Engineer: The target is a UfSP1/2/DUB catalytic domain-containing protein from Deuterostomia, possibly just one domain: MVGTSFQARWTEEEKEEACLLRKMSLLSDVHRGLSFPGSPHRVALVSGSCLYFHYGCDGVDDRGWGCGYRTLQTLCSWLVSLADQQRVNPRPVPSVKEIQDSLVEMGDKPPSFAGSKDWIGTVEAALCLDHFYAVPGKLVHVPCGRELERELEALYGHFQGGGGPIMMGGDRDNSSKGLLGVCSGPTGHHLLVLDPHYYGRAGSLPKGELQTRGWVSWRGLESFEESSFYNLCLPQFWTKGSPPL

The starting minibinder has 70 residues: MSDEEEIEKAINKNDLLFARIMKDAFSKKNPREAIESTYEETEGLPETKRKFIMRVVLRILLERAEQKSR

The two are predicted to dock like this:
Amino acid sequence: MVGTSFQARWTEEEKEEACLLRKMSLLSDVHRGLSFPGSPHRVALVSGSCLYFHYGCDGVDDRGWGCGYRTLQTLCSWLVSLADQQRVNPRPVPSVKEIQDSLVEMGDKPPSFAGSKDWIGTVEAALCLDHFYAVPGKLVHVPCGRELERELEALYGHFQGGGGPIMMGGDRDNSSKGLLGVCSGPTGHHLLVLDPHYYGRAGSLPKGELQTRGWVSWRGLESFEESSFYNLCLPQFWTKGSPPL
Amino acid sequence: MSDEEEIEKAINKNDLLFARIMKDAFSKKNPREAIESTYEETEGLPETKRKFIMRVVLRILLERAEQKSR
Repeated sequence: MVGTSFQARWTEEEKEEACLLRKMSLLSDVHRGLSFPGSPHRVALVSGSCLYFHYGCDGVDDRGWGCGYRTLQTLCSWLVSLADQQRVNPRPVPSVKEIQDSLVEMGDKPPSFAGSKDWIGTVEAALCLDHFYAVPGKLVHVPCGRELERELEALYGHFQGGGGPIMMGGDRDNSSKGLLGVCSGPTGHHLLVLDPHYYGRAGSLPKGELQTRGWVSWRGLESFEESSFYNLCLPQFWTKGSPPL
Repeated sequence: MSDEEEIEKAINKNDLLFARIMKDAFSKKNPREAIESTYEETEGLPETKRKFIMRVVLRILLERAEQKSR
């Protein structure tokens, strides 16, 4: 038997859920039009397109536990968008349920994890990116917020090479969030943060209001917790070729 | 409970494990000891996760060696 397409083996429930995700009015590229802090002389932004996944966007009330899943879904949406542009039939963005089931199937989590309200972080995100899309996730450990500045050149390289959104988590600053860019100027260095903690249905708040309320915003490096460690997951796929180390 | 104790309870266990492994590995004087430390600290983990963490540590050690040679 000649092999079938890698996406052809979905269950009926998985097909229906994937169809619903495609039909949701999730906003794309919610960072576009956002004013830069000051007048930066160096900017690198995520290229391509991604969807804003956030608490409750698909009807699942995941407040307090879902930000890692939503950030991972945003990362996946960038990869799906690229596959669509290349006219490859991609695996759809996985649901929260599919993420949990896959971590159990991979042996990362016990069967009781499926259906739980347990968090995921950057390790799980990297496992999932490889599992769903065959894209490695590079993990970066930043021992404390004071050292985030040491990663700036790597972040510039990632986005300038055409890389996608980055997942960030930590211990004292333990909320999962997306990074969509980096800039530098007279007012210092800033990271473009996409915050998944907004609670609402997909499309319930327009892009301009999301920006005004700070759900997508430029955060100065000084605003990150100096004593918190940070873990980053950088999807290792670039539209312009690999960045330097 | 103090705020620090509440924060530690809210931290993802894999993030904590990874942070601890990185701290211990990079406290070693040589790469062999760093790899051995990581291997010991990942004992009992699912094989997929163990292999992934070992690969991550090795890559970081190699990147540090390349930076030093510059």

How does it sit?

Analyst: On the binder's second helix, N14 and D15 hydrogen-bond to target E124 and T122, while F18 lies against target V123, L139 and H141. Binder loop residue P46 rests on target G107 and D108. On the fourth helix, K49 pairs with target D108, and F52 covers a nonpolar patch. All structures and binding effects here are predictions, not measurements, and may be mistaken.

Engineer: True or false: N12D would outperform the starting design.

Analyst: False, the two are predicted to tie. Loop residue N12 only grazes the target. Aspartate settles against target I120 and G121 but brings negative charge near target E124, perhaps cancelling any benefit. The start remains the current lead.

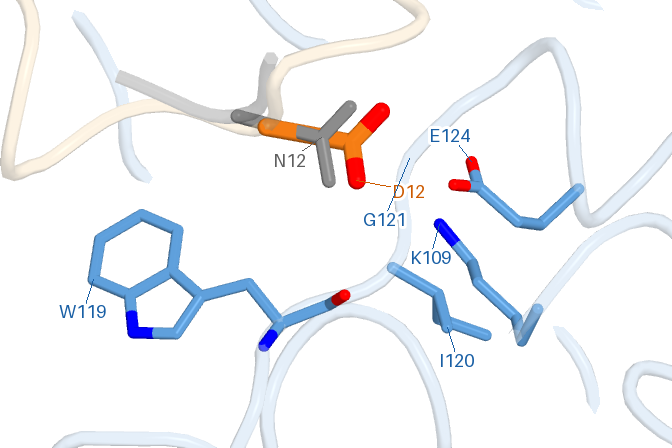
N12D, with the old side chain gray, the new one orange, and target residues including I120, G121 and E124 blue. Only one of the repeated predictions is pictured each time, with dashes for its possible hydrogen bonds; the text follows the consensus of the predictions, so the two can differ.

Engineer: How does M22S look for binding?

Analyst: Unremarkable, with predicted binding about unchanged, so it is not kept. Serine still touches target H141, suggesting that this contact doesn't need methionine's length.

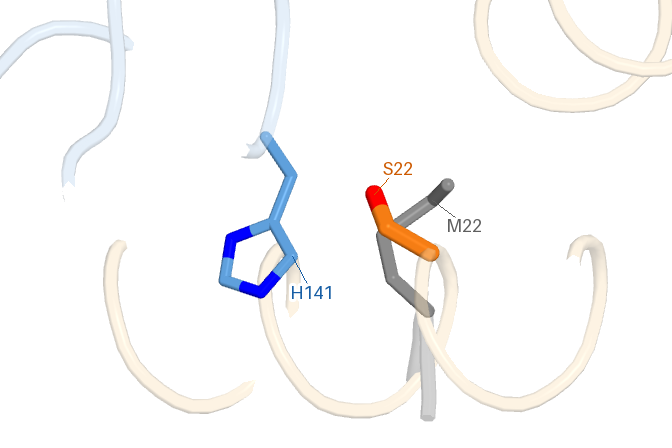
M22S beside target H141.

Engineer: Does F52S bind less well than the current lead?

Analyst: Yes, it is predicted to bind less well. The phenyl ring covers target V123, A126, L127 and L139, whereas the serine variant cannot be placed reliably. A small polar group probably leaves that greasy patch uncovered.

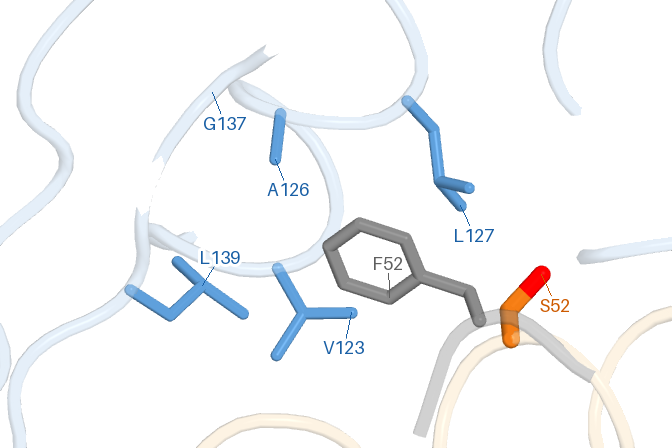
F52S with target V123, A126, L127 and L139.

Engineer: With N12G+P46I+Q67E, would the binder hold on more firmly?

Analyst: Yes, far more firmly by prediction, and this becomes the current lead. I46 keeps proline's contacts with target G107 and D108 and adds M106, while G12 and E67 have no steady partners. The binder shifts, and its N14 gains a hydrogen bond to target D108. Better loop packing is plausible, but this step cannot credit any single change.

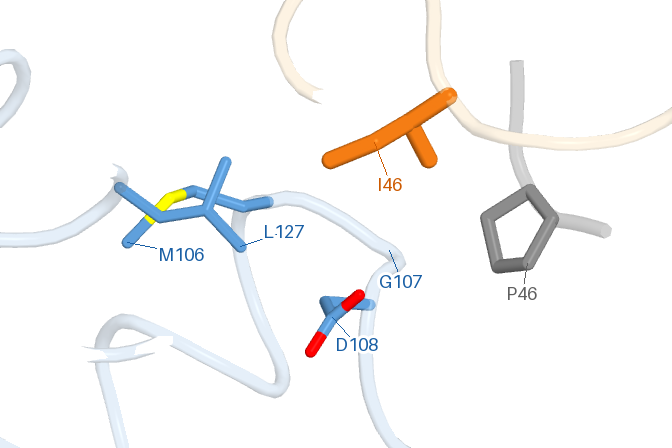
P46I with target M106, G107, D108 and L127.

Engineer: True or false: K9P+D15Y+K49F would outperform the current lead.

Analyst: False, it is expected to underperform badly, and no dependable placement emerges. In the lead, D15 hydrogen-bonds to target T122, V123 and N231, K49 pairs with target D108, and K9 brushes target W119. Aromatic rings are unlikely to replace those polar links, and proline may disturb the first helix. Any of these could contribute.

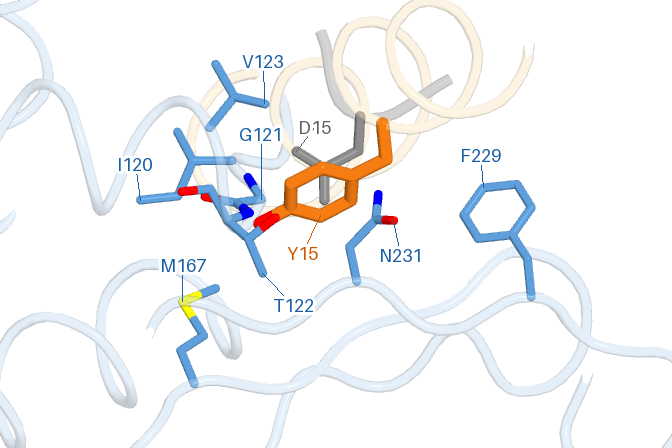
D15Y, laid onto the earlier design's pose, with target T122, V123 and N231.

Engineer: How does L16Q look?

Analyst: Poor; predicted binding deteriorates. Leucine lies against target F229, but glutamine hardly reaches it and the binder shifts. That aromatic surface probably prefers a nonpolar neighbor.

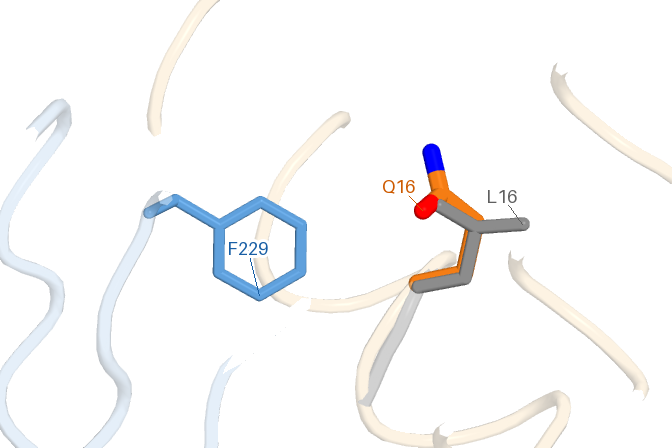
L16Q beside target F229.

Engineer: Does I46Y bind less well than the current lead?

Analyst: Yes, less well, as modelled. Isoleucine spans target M106, G107 and D108, while tyrosine only skims G107. The large, rigid ring may fit this stretch less snugly than a compact branched chain.

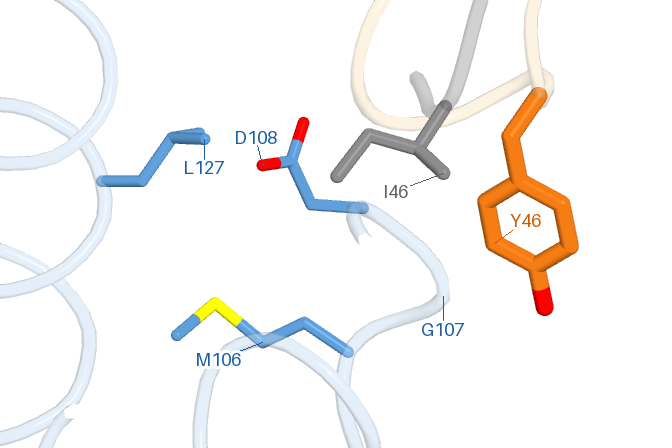
I46Y with target M106, G107 and D108.

Engineer: Would I60H give a firmer hold?

Analyst: Yes, the predicted hold is firmer, making this the current lead. Neither residue at this fourth-helix position touches the target steadily. Binder F26 gains contact with target P143, but the contacts offer no clear explanation.

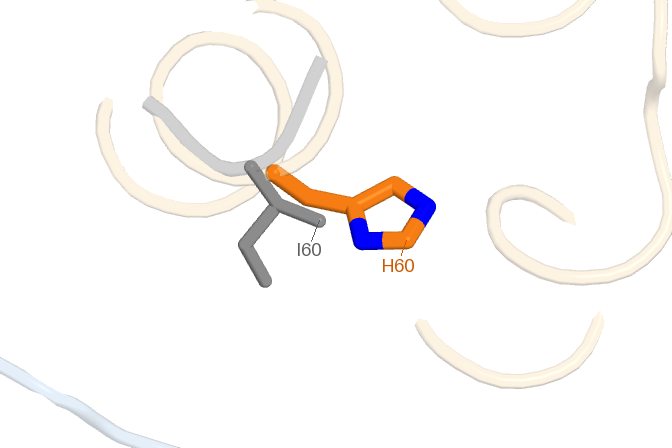
I60H, with no target residue close enough to draw.

Engineer: True or false: N14E would beat the current lead.

Analyst: False, it is predicted to fall far behind. Asparagine hydrogen-bonds to target D108 and E124. Glutamate cannot donate those bonds and puts negative charge beside E124, which apparently outweighs its new salt bridge to target K109.

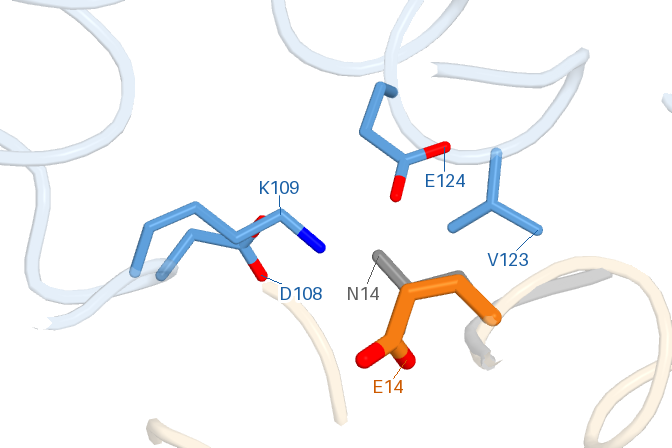
N14E among target D108, K109, V123 and E124.

Engineer: How does M22V look for binding?

Analyst: Promising: computed binding improves, and this is now the current lead. Valine touches target H141 as methionine does, while binder F26 loses target P143. Since serine also touches H141 without a gain, the contacts leave the improvement unexplained.

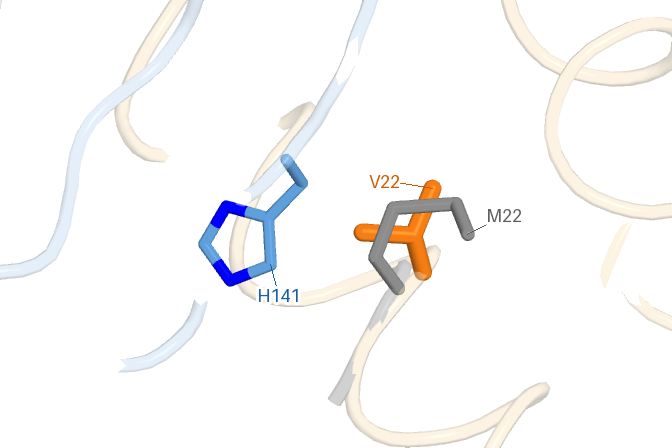
M22V beside target H141.

Engineer: Does T48K bind less well?

Analyst: Yes, weaker binding is predicted. Threonine, on the fourth helix, rests on target L127. Lysine instead forms a salt bridge with target D130, which binder F52 stops touching. The charge pair may not repay the disturbed packing.

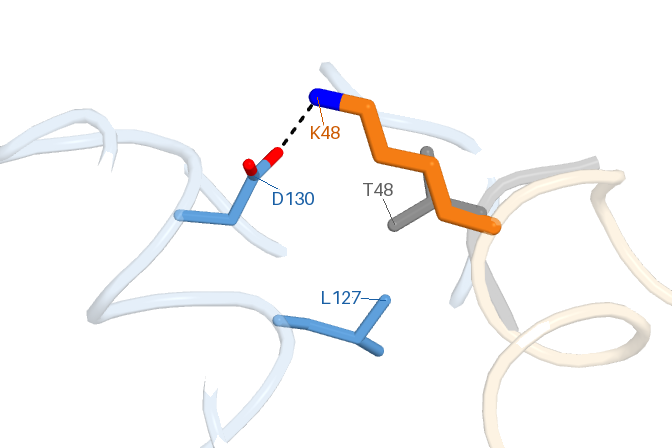
T48K with target L127 and D130.

Engineer: Would K13D+N14G+T48K hold the target more firmly?

Analyst: No, less firmly in the prediction. G14 loses asparagine's hydrogen bonds to target D108 and E124, and position 13 stays out of steady contact. K48 keeps target L127 this time and pairs with D130, which binder F52 again loses. Both N14G and T48K are plausible causes.

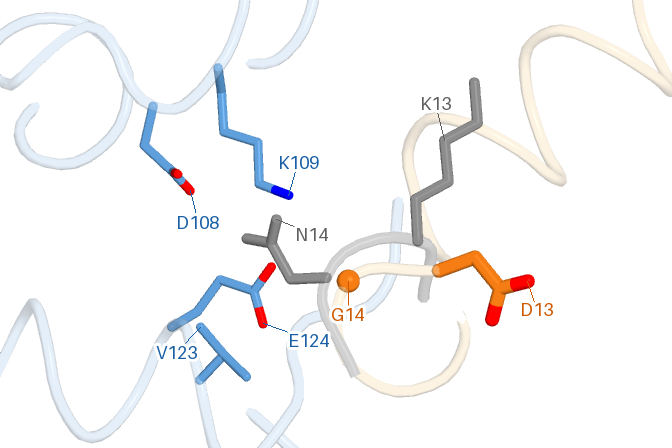
N14G and K13D with target D108, K109, V123 and E124.

Engineer: True or false: K49R would outperform the current lead.

Analyst: False, its computed binding is far weaker. Arginine keeps lysine's salt bridge to target D108 and adds one to E124, but approaches the target's positive K109. Binder N14 also loses its bond to D108, so the bulkier group may disrupt the neighboring polar network.

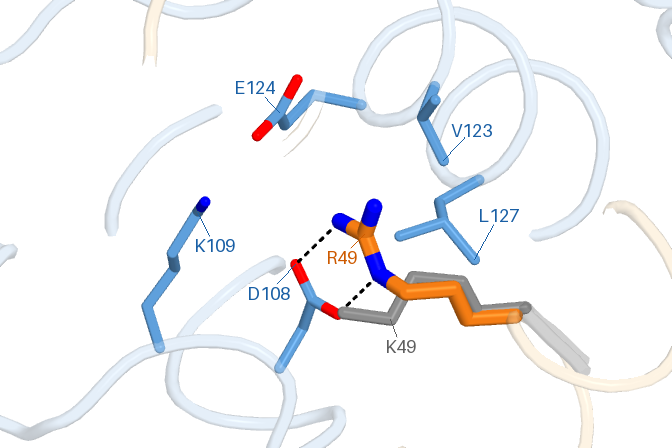
K49R with target D108, K109 and E124.

Engineer: How does S2T look?

Analyst: Unremarkable, with expected binding about the same, so the lead stands. Neither residue in this N-terminal loop makes steady contact with the target.

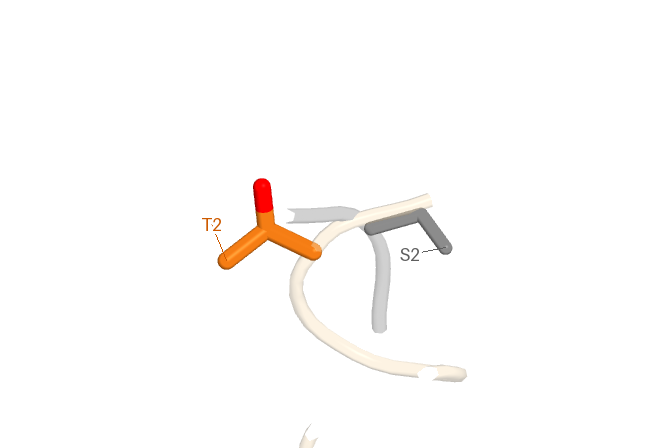
S2T, with no target residue near enough to show.

Engineer: Does D15A bind less well than the current lead?

Analyst: Yes, far less well, by prediction. Aspartate hydrogen-bonds to the backbone of target T122 and V123 and to the side chains of T122 and N231. Alanine keeps no steady contact. The carboxylate seems to anchor the second helix, despite the nearby charge of target E124.

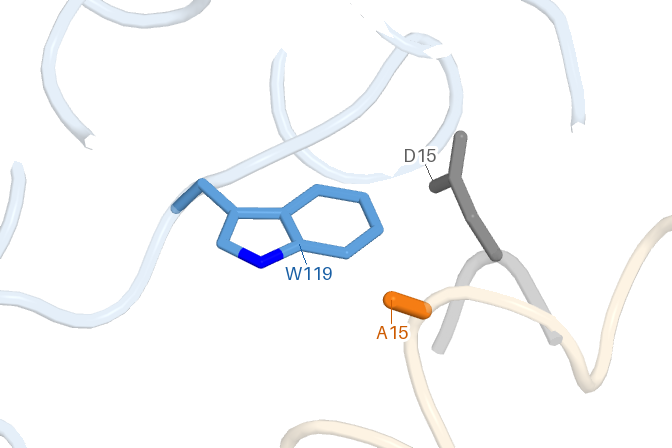
D15A, with the old binder laid onto the new pose and target W119 drawn.

Engineer: With A34G+F52L+E66K, would the grip be firmer?

Analyst: No, the modelled grip is weaker. L52 keeps target A126 and L127 and trades D130 for L139, while binder T48 loses L127. Positions 34 and 66 have no steady target contact. Leucine may fill the patch less well, or glycine may loosen the third helix, but this step doesn't separate the changes.

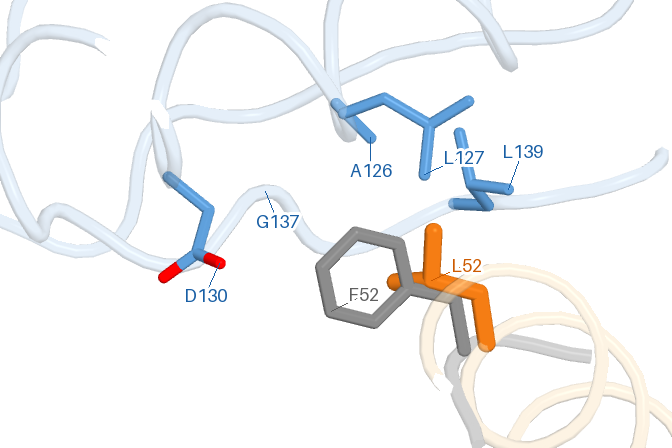
F52L with target A126, L127, D130 and L139.

Engineer: True or false: K13D alone would outperform the current lead.

Analyst: False, a tie is predicted, and K13 stays. Neither side chain engages the target steadily from this second-helix position. That suggests the earlier loss with K13D+N14G+T48K comes from the other two changes.

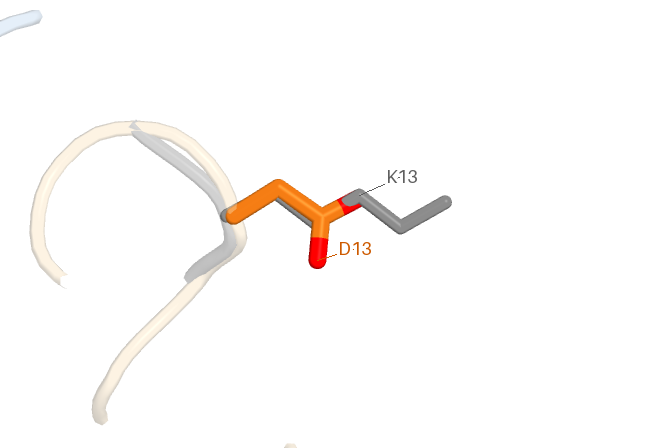
K13D, with no target residue close enough to appear.

Engineer: How does K9A+F18Y+I46Q look for binding?

Analyst: Very poor; predicted binding deteriorates sharply, with no trustworthy bound arrangement. In the lead, F18 nestles among target V123, L139, V140, H141 and N231, I46 covers target M106 through D108 and L127, and K9 grazes target W119. An added hydroxyl at 18 or an amide at 46 could be costly to bury, though neither is isolated here.

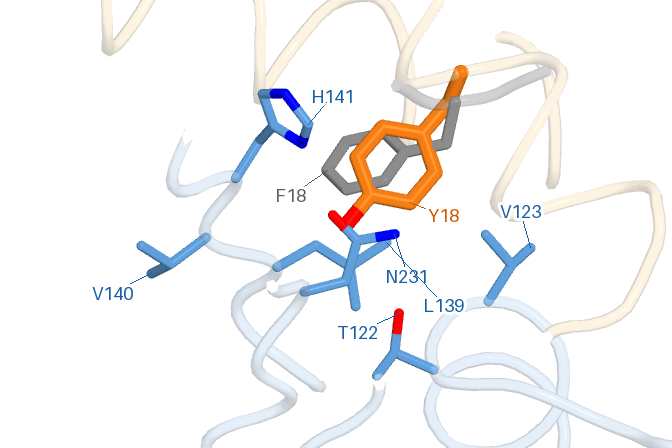
F18Y among target V123, L139, V140, H141 and N231.

Engineer: Which design comes out best overall?

Analyst: The one carrying N12G+M22V+P46I+I60H+Q67E, with a confidently modelled interface and far better predicted binding than the start: MSDEEEIEKAIGKNDLLFARIVKDAFSKKNPREAIESTYEETEGLIETKRKFIMRVVLRHLLERAEEKSR

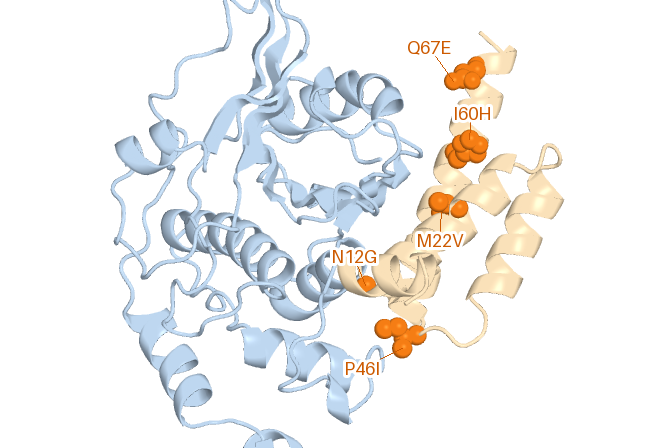
The final complex, target pale blue and binder pale orange, with side chains that differ from the start as orange spheres.

Engineer: What does this target want from a binder?

Analyst: The predictions favor a precise polar center: aspartate at binder position 15 for target T122, V123 and N231, asparagine at 14 for target D108 and E124, and lysine at 49 for D108.

Around it, they favor well-fitted nonpolar groups: isoleucine at 46 along target M106 through D108, phenylalanine at 52 over target A126 and L127, leucine over glutamine at 16, and probably phenylalanine at 18. Valine at 22 and histidine at 60 also help, for unclear reasons.

They disfavor stripping down the side chain at 15 or 52, an acid at 14, and tyrosine at 46. They also warn against adding salt bridges at the expense of existing contacts: N14E, T48K and K49R each gain one, yet each is predicted to bind worse.